Designing a minibinder against the strand edge of GMP synthase

An exposed beta strand poses a mixed chemical problem. Its backbone offers hydrogen bonds, while its side chains present nonpolar, polar and charged groups close together, and a binder must compensate for any water it strips from them. The target here is such a site on GMP synthase from Bacilli.

Target sequence: MKMNVLQHSIHEGIGLIGEWAENNGYEVNVYQAANNNVKLPEVIDTDMLVVLGGPMSVNDDEEWIVKERELIRGMLMAHKSYLGICFGAQQLSKTLGGDVSSCPKEVGWGEVKRLSNIIPGVPEKLDVLHWHGEQFRLPTEATPLFSSPLVENQGFIINENAIGLQFHLEMNEAGVREVVENDSKFIKGNKLKQSAADILKHKIPEMNKQALFAMLDYIKD

Starting binder, 67 residues: VRYRVADGYAQLRQGPNTYIAFPLREAGARRPRDGDYESSDADFEAFAEENVEPEQLELVRAYLRAR

Folding the sequences together gives this model.
Amino acid sequence: MKMNVLQHSIHEGIGLIGEWAENNGYEVNVYQAANNNVKLPEVIDTDMLVVLGGPMSVNDDEEWIVKERELIRGMLMAHKSYLGICFGAQQLSKTLGGDVSSCPKEVGWGEVKRLSNIIPGVPEKLDVLHWHGEQFRLPTEATPLFSSPLVENQGFIINENAIGLQFHLEMNEAGVREVVENDSKFIKGNKLKQSAADILKHKIPEMNKQALFAMLDYIKD
Amino acid sequence: VRYRVADGYAQLRQGPNTYIAFPLREAGARRPRDGDYESSDADFEAFAEENVEPEQLELVRAYLRAR
């Protein structure tokens, strides 16, 4: 089984997704996708595609962003597994005709509410890491999965095999430290009103790993 | 370090089941041969300086340090 991962920043890695992949017999190949000269993996060589976050907008005028959506569309047409996180969720929405626009900036720990019980093992509420200033509209085909008070669309599922999450469940303690240390200026003016110190001292809820793994188990073929 | 050359990539082994794919340059007729390799960190860095896309070199160095 091959999990191909599109990474857009060295500071935003696969995190806990790597543990799940090891436990489920996936070979993980991480691609540095934010480059117009990069050859992306092909659909036929991919059992699960994971598209991580990044500092850019899906609306930026870069060839690699469009090429990435072509791969995502290919995965959807082949009925293969997809997980998009933050930027990767926005790419999934935009691939299916959704729109991506500015939203109230959320940076730090905040609650999301489950909107559907289609995925076994996902609790009604999760305390998750937010790190975004843009939001997606749901594609017509989407089942909504999560919302927050400030941002209505926090997650969705397509065809029982493709999930987009605006928030982060994949980060371990090192991952949280990495984004705080390397993007701390993004914290300023966020609507959750958390400092870097507030974010770093917050323990990662153990339920987040369970919820992430339940979602990966659900979309796995 | 262990790495694989295949499909236009040098794939650095980062863990038991994890590889970091670095795109190879499309420079001329001199391409590294496909296969499995084992080398020192310094020899892999020298290989990457010659064969990997130049804008990836800081990432190569960062991944080598993270091992």
């Amino acid at each position: 089984m091959k999990m191909n991962v599109l990474q857009h920043s060295i500071h935003e890695g696969i995190g806990l997704i790597g543990e799940w992949a090891e436990n489920n017999g996936y070979e993980v190949n991480v691609y540095q996708a934010a480059n117009n000269n990069v050859k992306l993996p092909e659909v036929i060589d991919t059992d699960m595609l994971v598209v991580l976050g990044g500092p850019m907008s899906v609306n930026d005028d870069e060839e690699w962003i469009v090429k990435e959506r072509e791969l995502i569309r290919g995965m959807l047409m082949a009925h293969k597994s997809y997980l998009g996180i933050c930027f990767g969720a926005q790419q999934l929405s935009k691939t299916l005709g959704g729109d991506v626009s500015s939203c109230p900036k959320e940076v730090g720990w905040g609650e999301v509410k489950r909107l559907s019980n289609i995925i076994p093992g996902v609790p009604e509420k999760l305390d998750v890491l937010h790190w975004h200033g843009e939001q997606f509209r749901l594609p017509t085909e989407a089942t909504p999965l999560f919302s927050s008070p400030l941002v209505e669309n926090q997650g969705f599922i397509i065809n029982e095999n493709a999930i987009g999450l605006q928030f982060h469940l994949e980060m371990n303690e090192a991952g949280v430290r990495e984004v705080v240390e390397n993007d701390s200026k993004f914290i300023k003016g966020n609507k959750l009103k958390q400092s870097a110190a507030d974010i770093l001292k917050h323990k990662i809820p153990e339920m987040n790993k369970q919820a992430l793994f339940a979602m990966l188990d659900y979309i796995k073929d | 370090v262990r790495y694989r050359v295949a499909d236009g990539y040098a794939q650095l082994r980062q863990g038991p089941n994890t590889y970091i794919a670095f795109p190879l340059r499309e420079a001329g007729a001199r391409r590294p041969r496909d296969g499995d390799y084992e080398s020192s960190d310094a020899d892999f860095e020298a290989f990457a300086e010659e064969n990997v896309e130049p804008e990836q070199l800081e990432l190569v160095r960062a991944y080598l340090r993270a091992r």

Every structure, gain, loss and neutral effect described here is computed rather than measured.

At the start, the binder's third strand pairs with the target backbone at V28 and V30. Its second helix lies against target I10 and Q32, and its second strand reaches target Y31 and K39. Each trial mutates the parent, meaning the best binder so far, and is judged against it.

Is the A62E variant predicted to be a poorer binder than the parent? No, an equivalent one. Binder A62, in the second helix, only grazes target I10, whereas the longer glutamate rests against it. The added contact may be offset by placing a charge near a nonpolar side chain. The parent keeps A62.

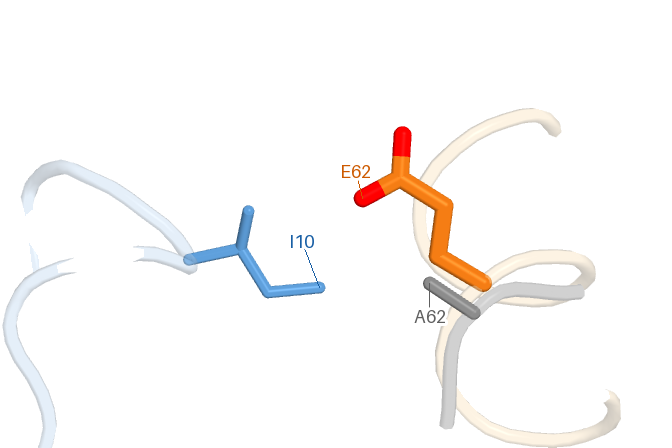
A62E beside target I10, with the old side chain in gray, the new one in orange and target residues in blue. Only one of the repeated predictions is pictured each time, with dashes for its possible hydrogen bonds; the text counts only contacts that most of the models share.

With N17G, would the binder be expected to hold the target more firmly? No, less firmly. Binder N17, in a loop, lies against target E22 and hydrogen bonds to the backbone of target Y26. Glycine gives up these contacts and keeps only the backbone bond to target V28. It also allows more backbone freedom, which may loosen the entry to the pairing strand. The mutation is dropped.

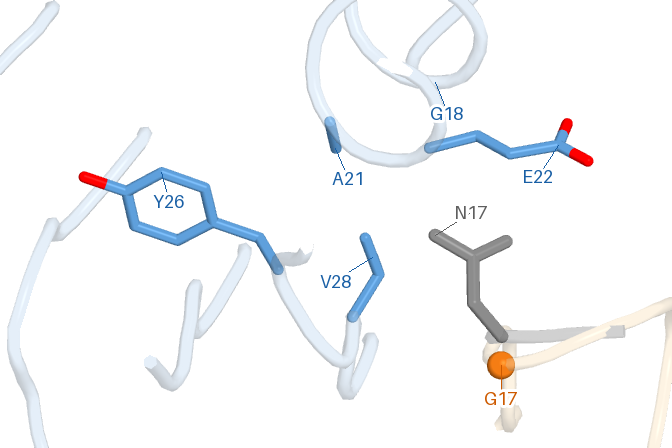
N17G with target E22, Y26 and V28 nearby.

True or false: with R4L/Y63R, the binder is predicted to bind less well than the parent. True, so neither mutation is kept. In the binder's first strand, R4 forms a salt bridge with target E27. In its second helix, Y63 hydrogen bonds to target Q7 and Q32 and leans on I10. Neither replacement makes a lasting contact, and new contacts elsewhere with target Y31 and Q32 evidently do not compensate. The loss cannot be assigned to either mutation alone.

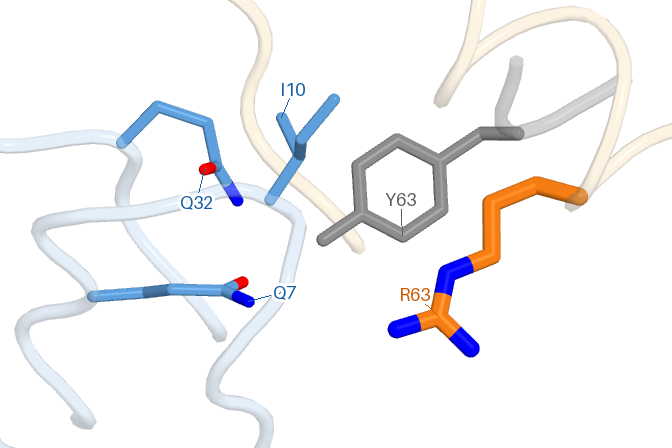
Y63R with target Q7, I10 and Q32.

After Y19E/Y63W, does the modelled binder attach better than before? No, it attaches less well. At binder position 19, in the third strand, glutamate preserves the backbone pairing with target V28 and V30 but loses tyrosine's packing against target E27. Binder W63, although aromatic, keeps none of tyrosine's contacts. The salt bridge from binder R4 also disappears amid other rearrangements. Either mutation could be responsible, and both are discarded.

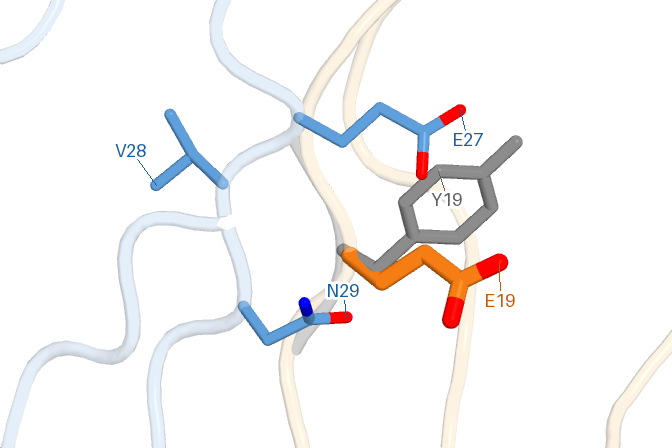
Y19E with target E27, V28 and N29.

Does R4F make a poorer predicted binder than the parent? Yes, a poorer one. Phenylalanine cannot replace arginine's salt bridge to target E27 and finds no stable partner of its own. Contacts also shift elsewhere, with binder Y63 losing its bond to target Q7. This single mutation suggests that the charge pair is useful in the present pose, and R4 stays.

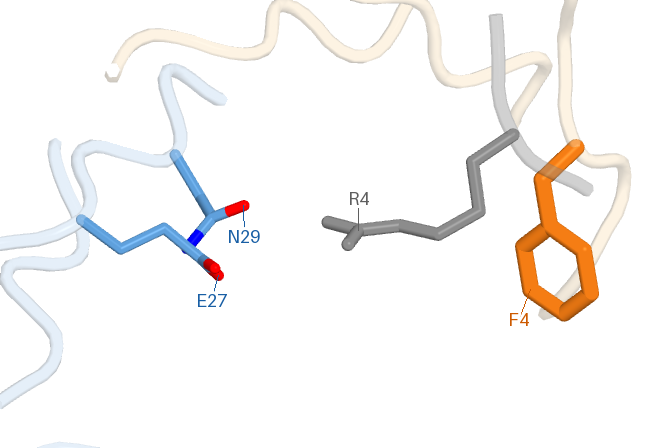
R4F with target E27 and N29.

Had the binder carried Q11E, would its predicted hold be firmer? No, it would be less firm. Binder Q11, in the second strand, just brushes target N29 and Y31, while glutamate forms a hydrogen bond to N29. The contacts do not explain the decline, though taking water away from a charged group may cost more than the bond returns. Q11 is retained.

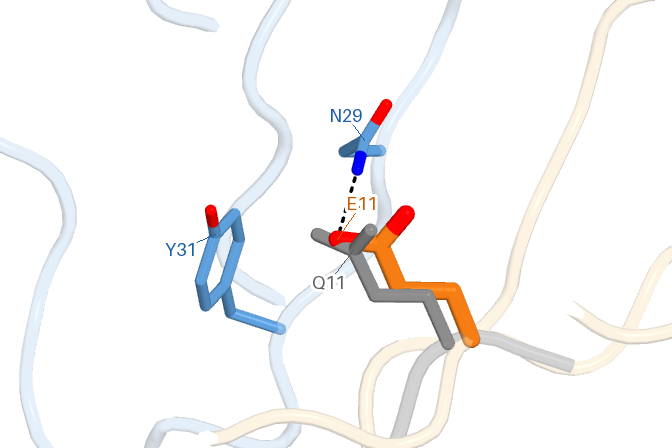
Q11E with target N29 and Y31.

True or false: Q56E weakens the computed binding. False; the variant binds about as well in the prediction. Binder Q56, in the second helix, has only marginal contact with target Q32 and N35. Glutamate makes a hydrogen bond to N35, perhaps merely in exchange for one with water. The parent is unchanged.

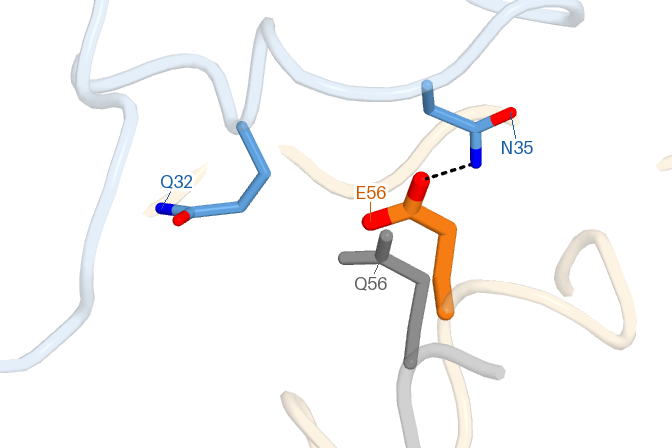
Q56E with target Q32 and N35.

Can we expect the binder to attach better after I20V? No, about as before. Binder I20, in the third strand, sits against target V30. Valine, one carbon smaller, scarcely reaches target V30 and Q32. Both side chains are branched near the backbone and suit a strand, which may matter more here than the packing. I20 remains.

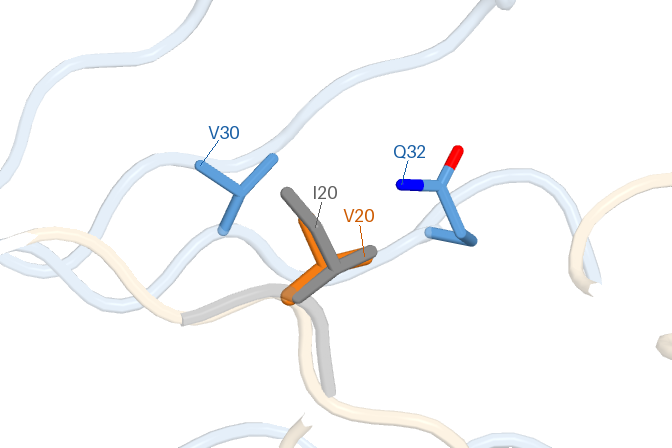
I20V with target V30 and Q32.

Is the T18A variant modelled as a poorer binder than the parent? Yes, a poorer binder. Binder T18, in the third strand, rests on target V28, which the smaller alanine hardly reaches. The salt bridge between binder R4 and target E27 is lost too. Reduced cover of the valine is a plausible cause, as is alanine's weaker preference for strands. The mutation is set aside.

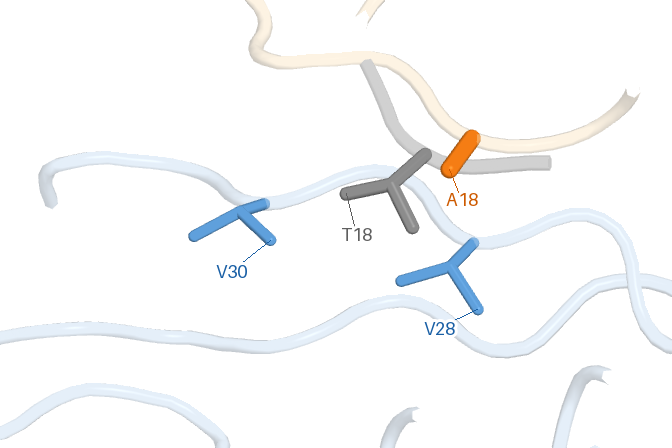
T18A with target V28 and V30.

Would N17S give the binder a firmer predicted hold? No, about as firm as before, and N17 stays. Like glycine, serine in this binder loop keeps the backbone bond to target V28 and loses the contacts with target E22 and Y26. Those contacts therefore seem dispensable, making flexibility the likelier explanation for the glycine result.

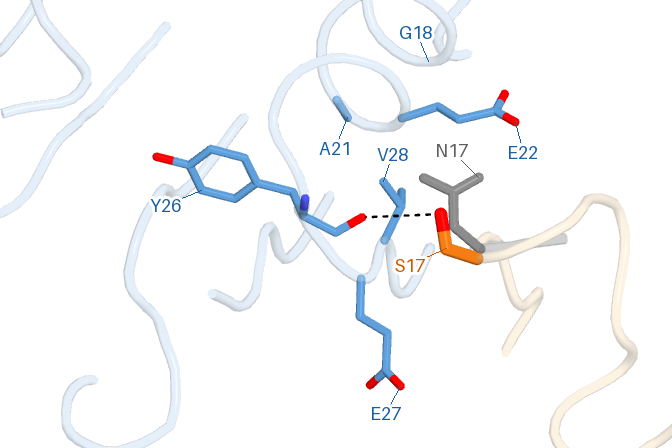
N17S with target E22, Y26, E27 and V28 nearby.

True or false: with A21Y, the modelled binder no longer binds as well as the parent. False; it is predicted to bind better. Binder A21, in the third strand, pairs with the backbone of target V30 and touches target Y31. Tyrosine spreads over target N29, V30 and Y31 and hydrogen bonds to N29, and the backbone pairing extends to target Q32.

The pose shifts as well. Binder P23 meets target Q32 and N35, while the losses include binder R4's salt bridge and binder I20's packing against target V30. Broader cover and longer pairing probably outweigh them. The A21Y variant becomes the parent.

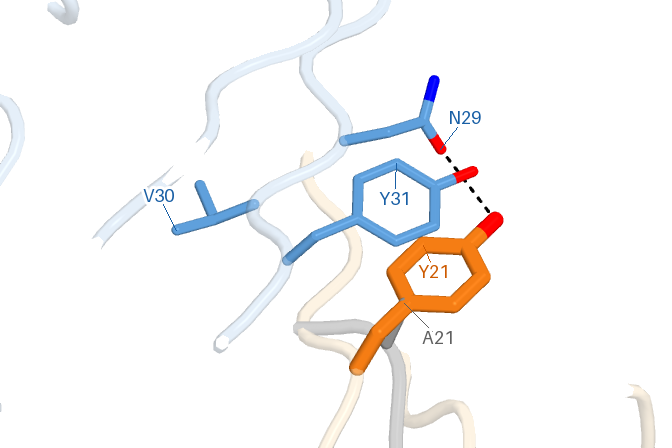
A21Y with target N29, V30 and Y31.

After Y9E, is the binder predicted to attach better? No, it attaches far less well. In this parent, binder Y9 in the second strand lies against target Y31 and V38 and hydrogen bonds to the backbone of target K39. Glutamate only skims K39, despite their opposite charges, and binder Y21 loses its backbone pairing with target Q32. The ring may thus support the neighbouring strand as well as cover nonpolar surface. Y9 is kept.

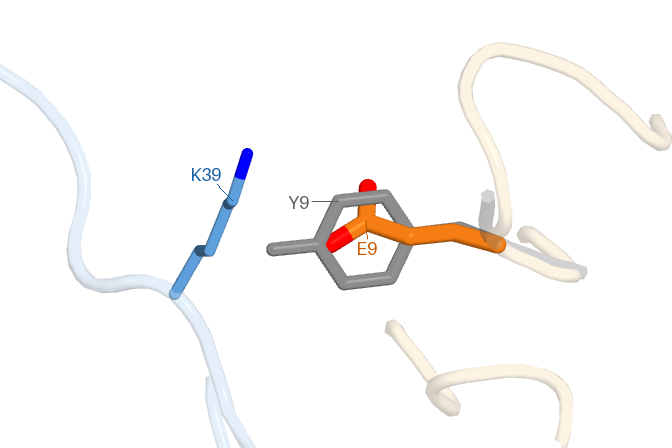
Y9E with target K39, the old binder laid onto the new pose.

Is F22Y expected to give a poorer binder than the parent? Yes, a far poorer one. Binder F22, in the third strand, makes only glancing contact with target Q32, and tyrosine makes none that persists. So small a contact change does not explain so large a loss. The added hydroxyl might disturb the binder's own packing. The parent retains F22.

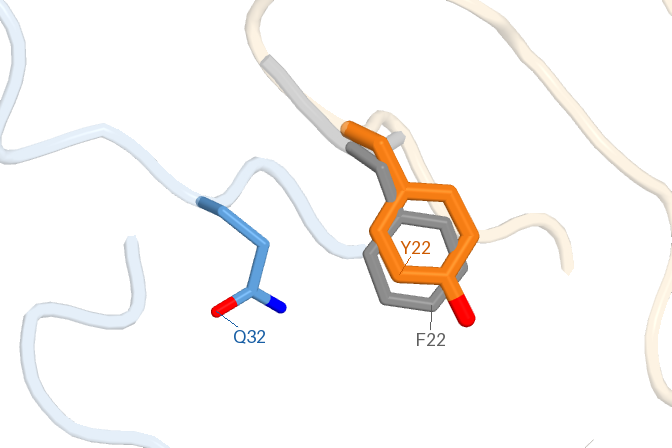
F22Y with target Q32.

With E26T, would the modelled binder hold on more firmly? No, about as firmly as before. Glutamate and threonine at this binder loop position both touch target N37, suggesting that the contact needs neither a long side chain nor a negative charge. The mutation is not carried forward.

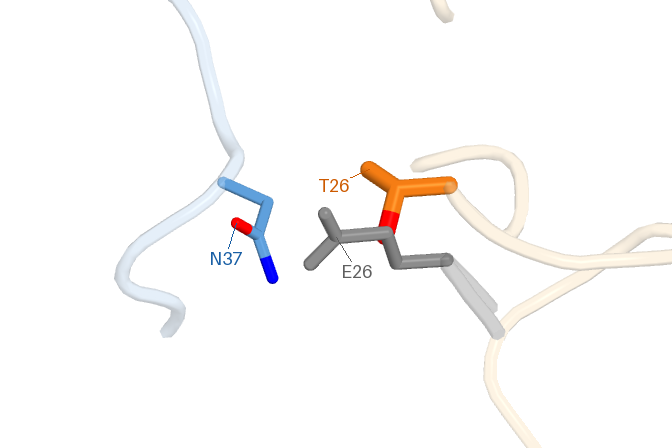
E26T with target N37.

True or false: T18L lowers the predicted binding. False; it improves it. Leucine in the binder's third strand lies against target V28, as threonine does, and binder I20 regains its contact with target V30. With alanine worse and leucine better than threonine, albeit in different parents, the likely lesson is that this valine favors a larger nonpolar neighbour. T18L joins A21Y in the parent.

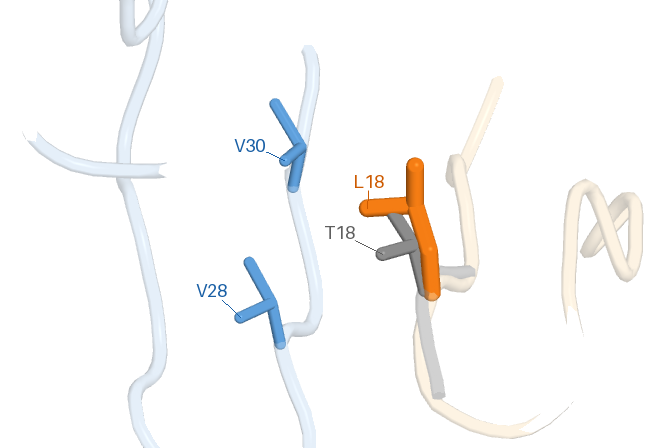
T18L with target V28 and V30.

Does the binder attach better in the prediction after Q56L/L59N? Yes, it attaches better. Both positions lie in the binder's second helix. Where Q56 touches target Q32, leucine covers target N35 as well. Where L59 packs against target I10 and Q32, asparagine keeps the I10 contact and hydrogen bonds to Q32, a natural partner for an amide.

Binder I20 and F22 also settle against target Q32, and binder E53 bonds to target N37, while binder Y9 leaves target V38 and binder E58 leaves target I10. A better fit around target Q32 may explain the gain, but neither mutation is tested alone. Both are kept.

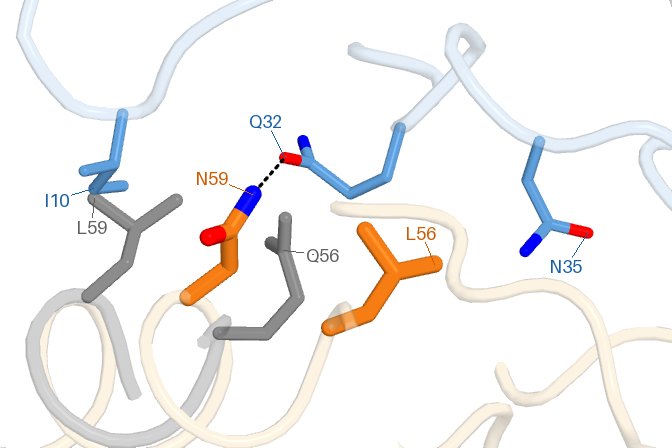
Q56L/L59N with target I10, Q32 and N35.

The best design overall carries T18L/A21Y/Q56L/L59N. It is predicted to bind far better than the start, and its interface is modelled with confidence.

Final binder: VRYRVADGYAQLRQGPNLYIYFPLREAGARRPRDGDYESSDADFEAFAEENVEPELLENVRAYLRAR

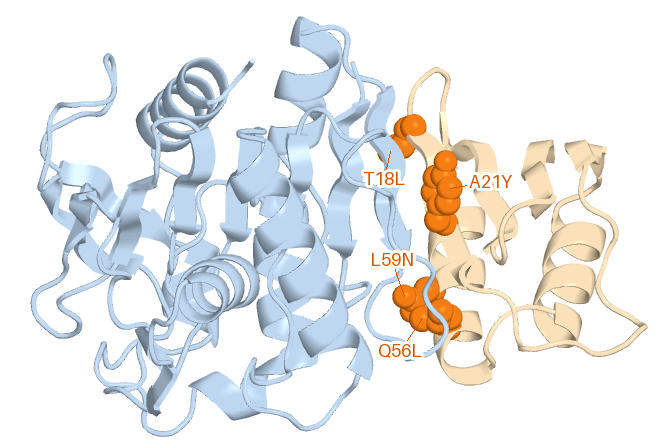
The whole final complex, with the target in pale blue, the binder in pale orange and side chains that differ from the start as orange spheres.

The predictions favor a binder whose backbone, at positions 17, 19 and 21, pairs with target V28, V30 and Q32. Along that stretch, they favor a sizeable nonpolar side chain at binder position 18 against target V28, and tyrosine at 21 over target N29 and Y31. Tyrosine at binder position 9, beside target K39, and phenylalanine at 22 are worth preserving. On the binder's helix, the favored combination is L56 and N59 around target Q32, with Y63 against target Q7 and I10, though that evidence comes from paired mutations.

The predictions argue most strongly against glutamate at binder position 9 and tyrosine at 22. They also disfavor glycine at 17, alanine at 18, glutamate at 11 and, in the starting pose, phenylalanine at 4. Binder positions 20, 26 and 62 tolerate the substitutions tried. An added hydrogen bond alone is no assurance of better predicted binding, which here seems to depend on backbone pairing supported by closely fitting side chains.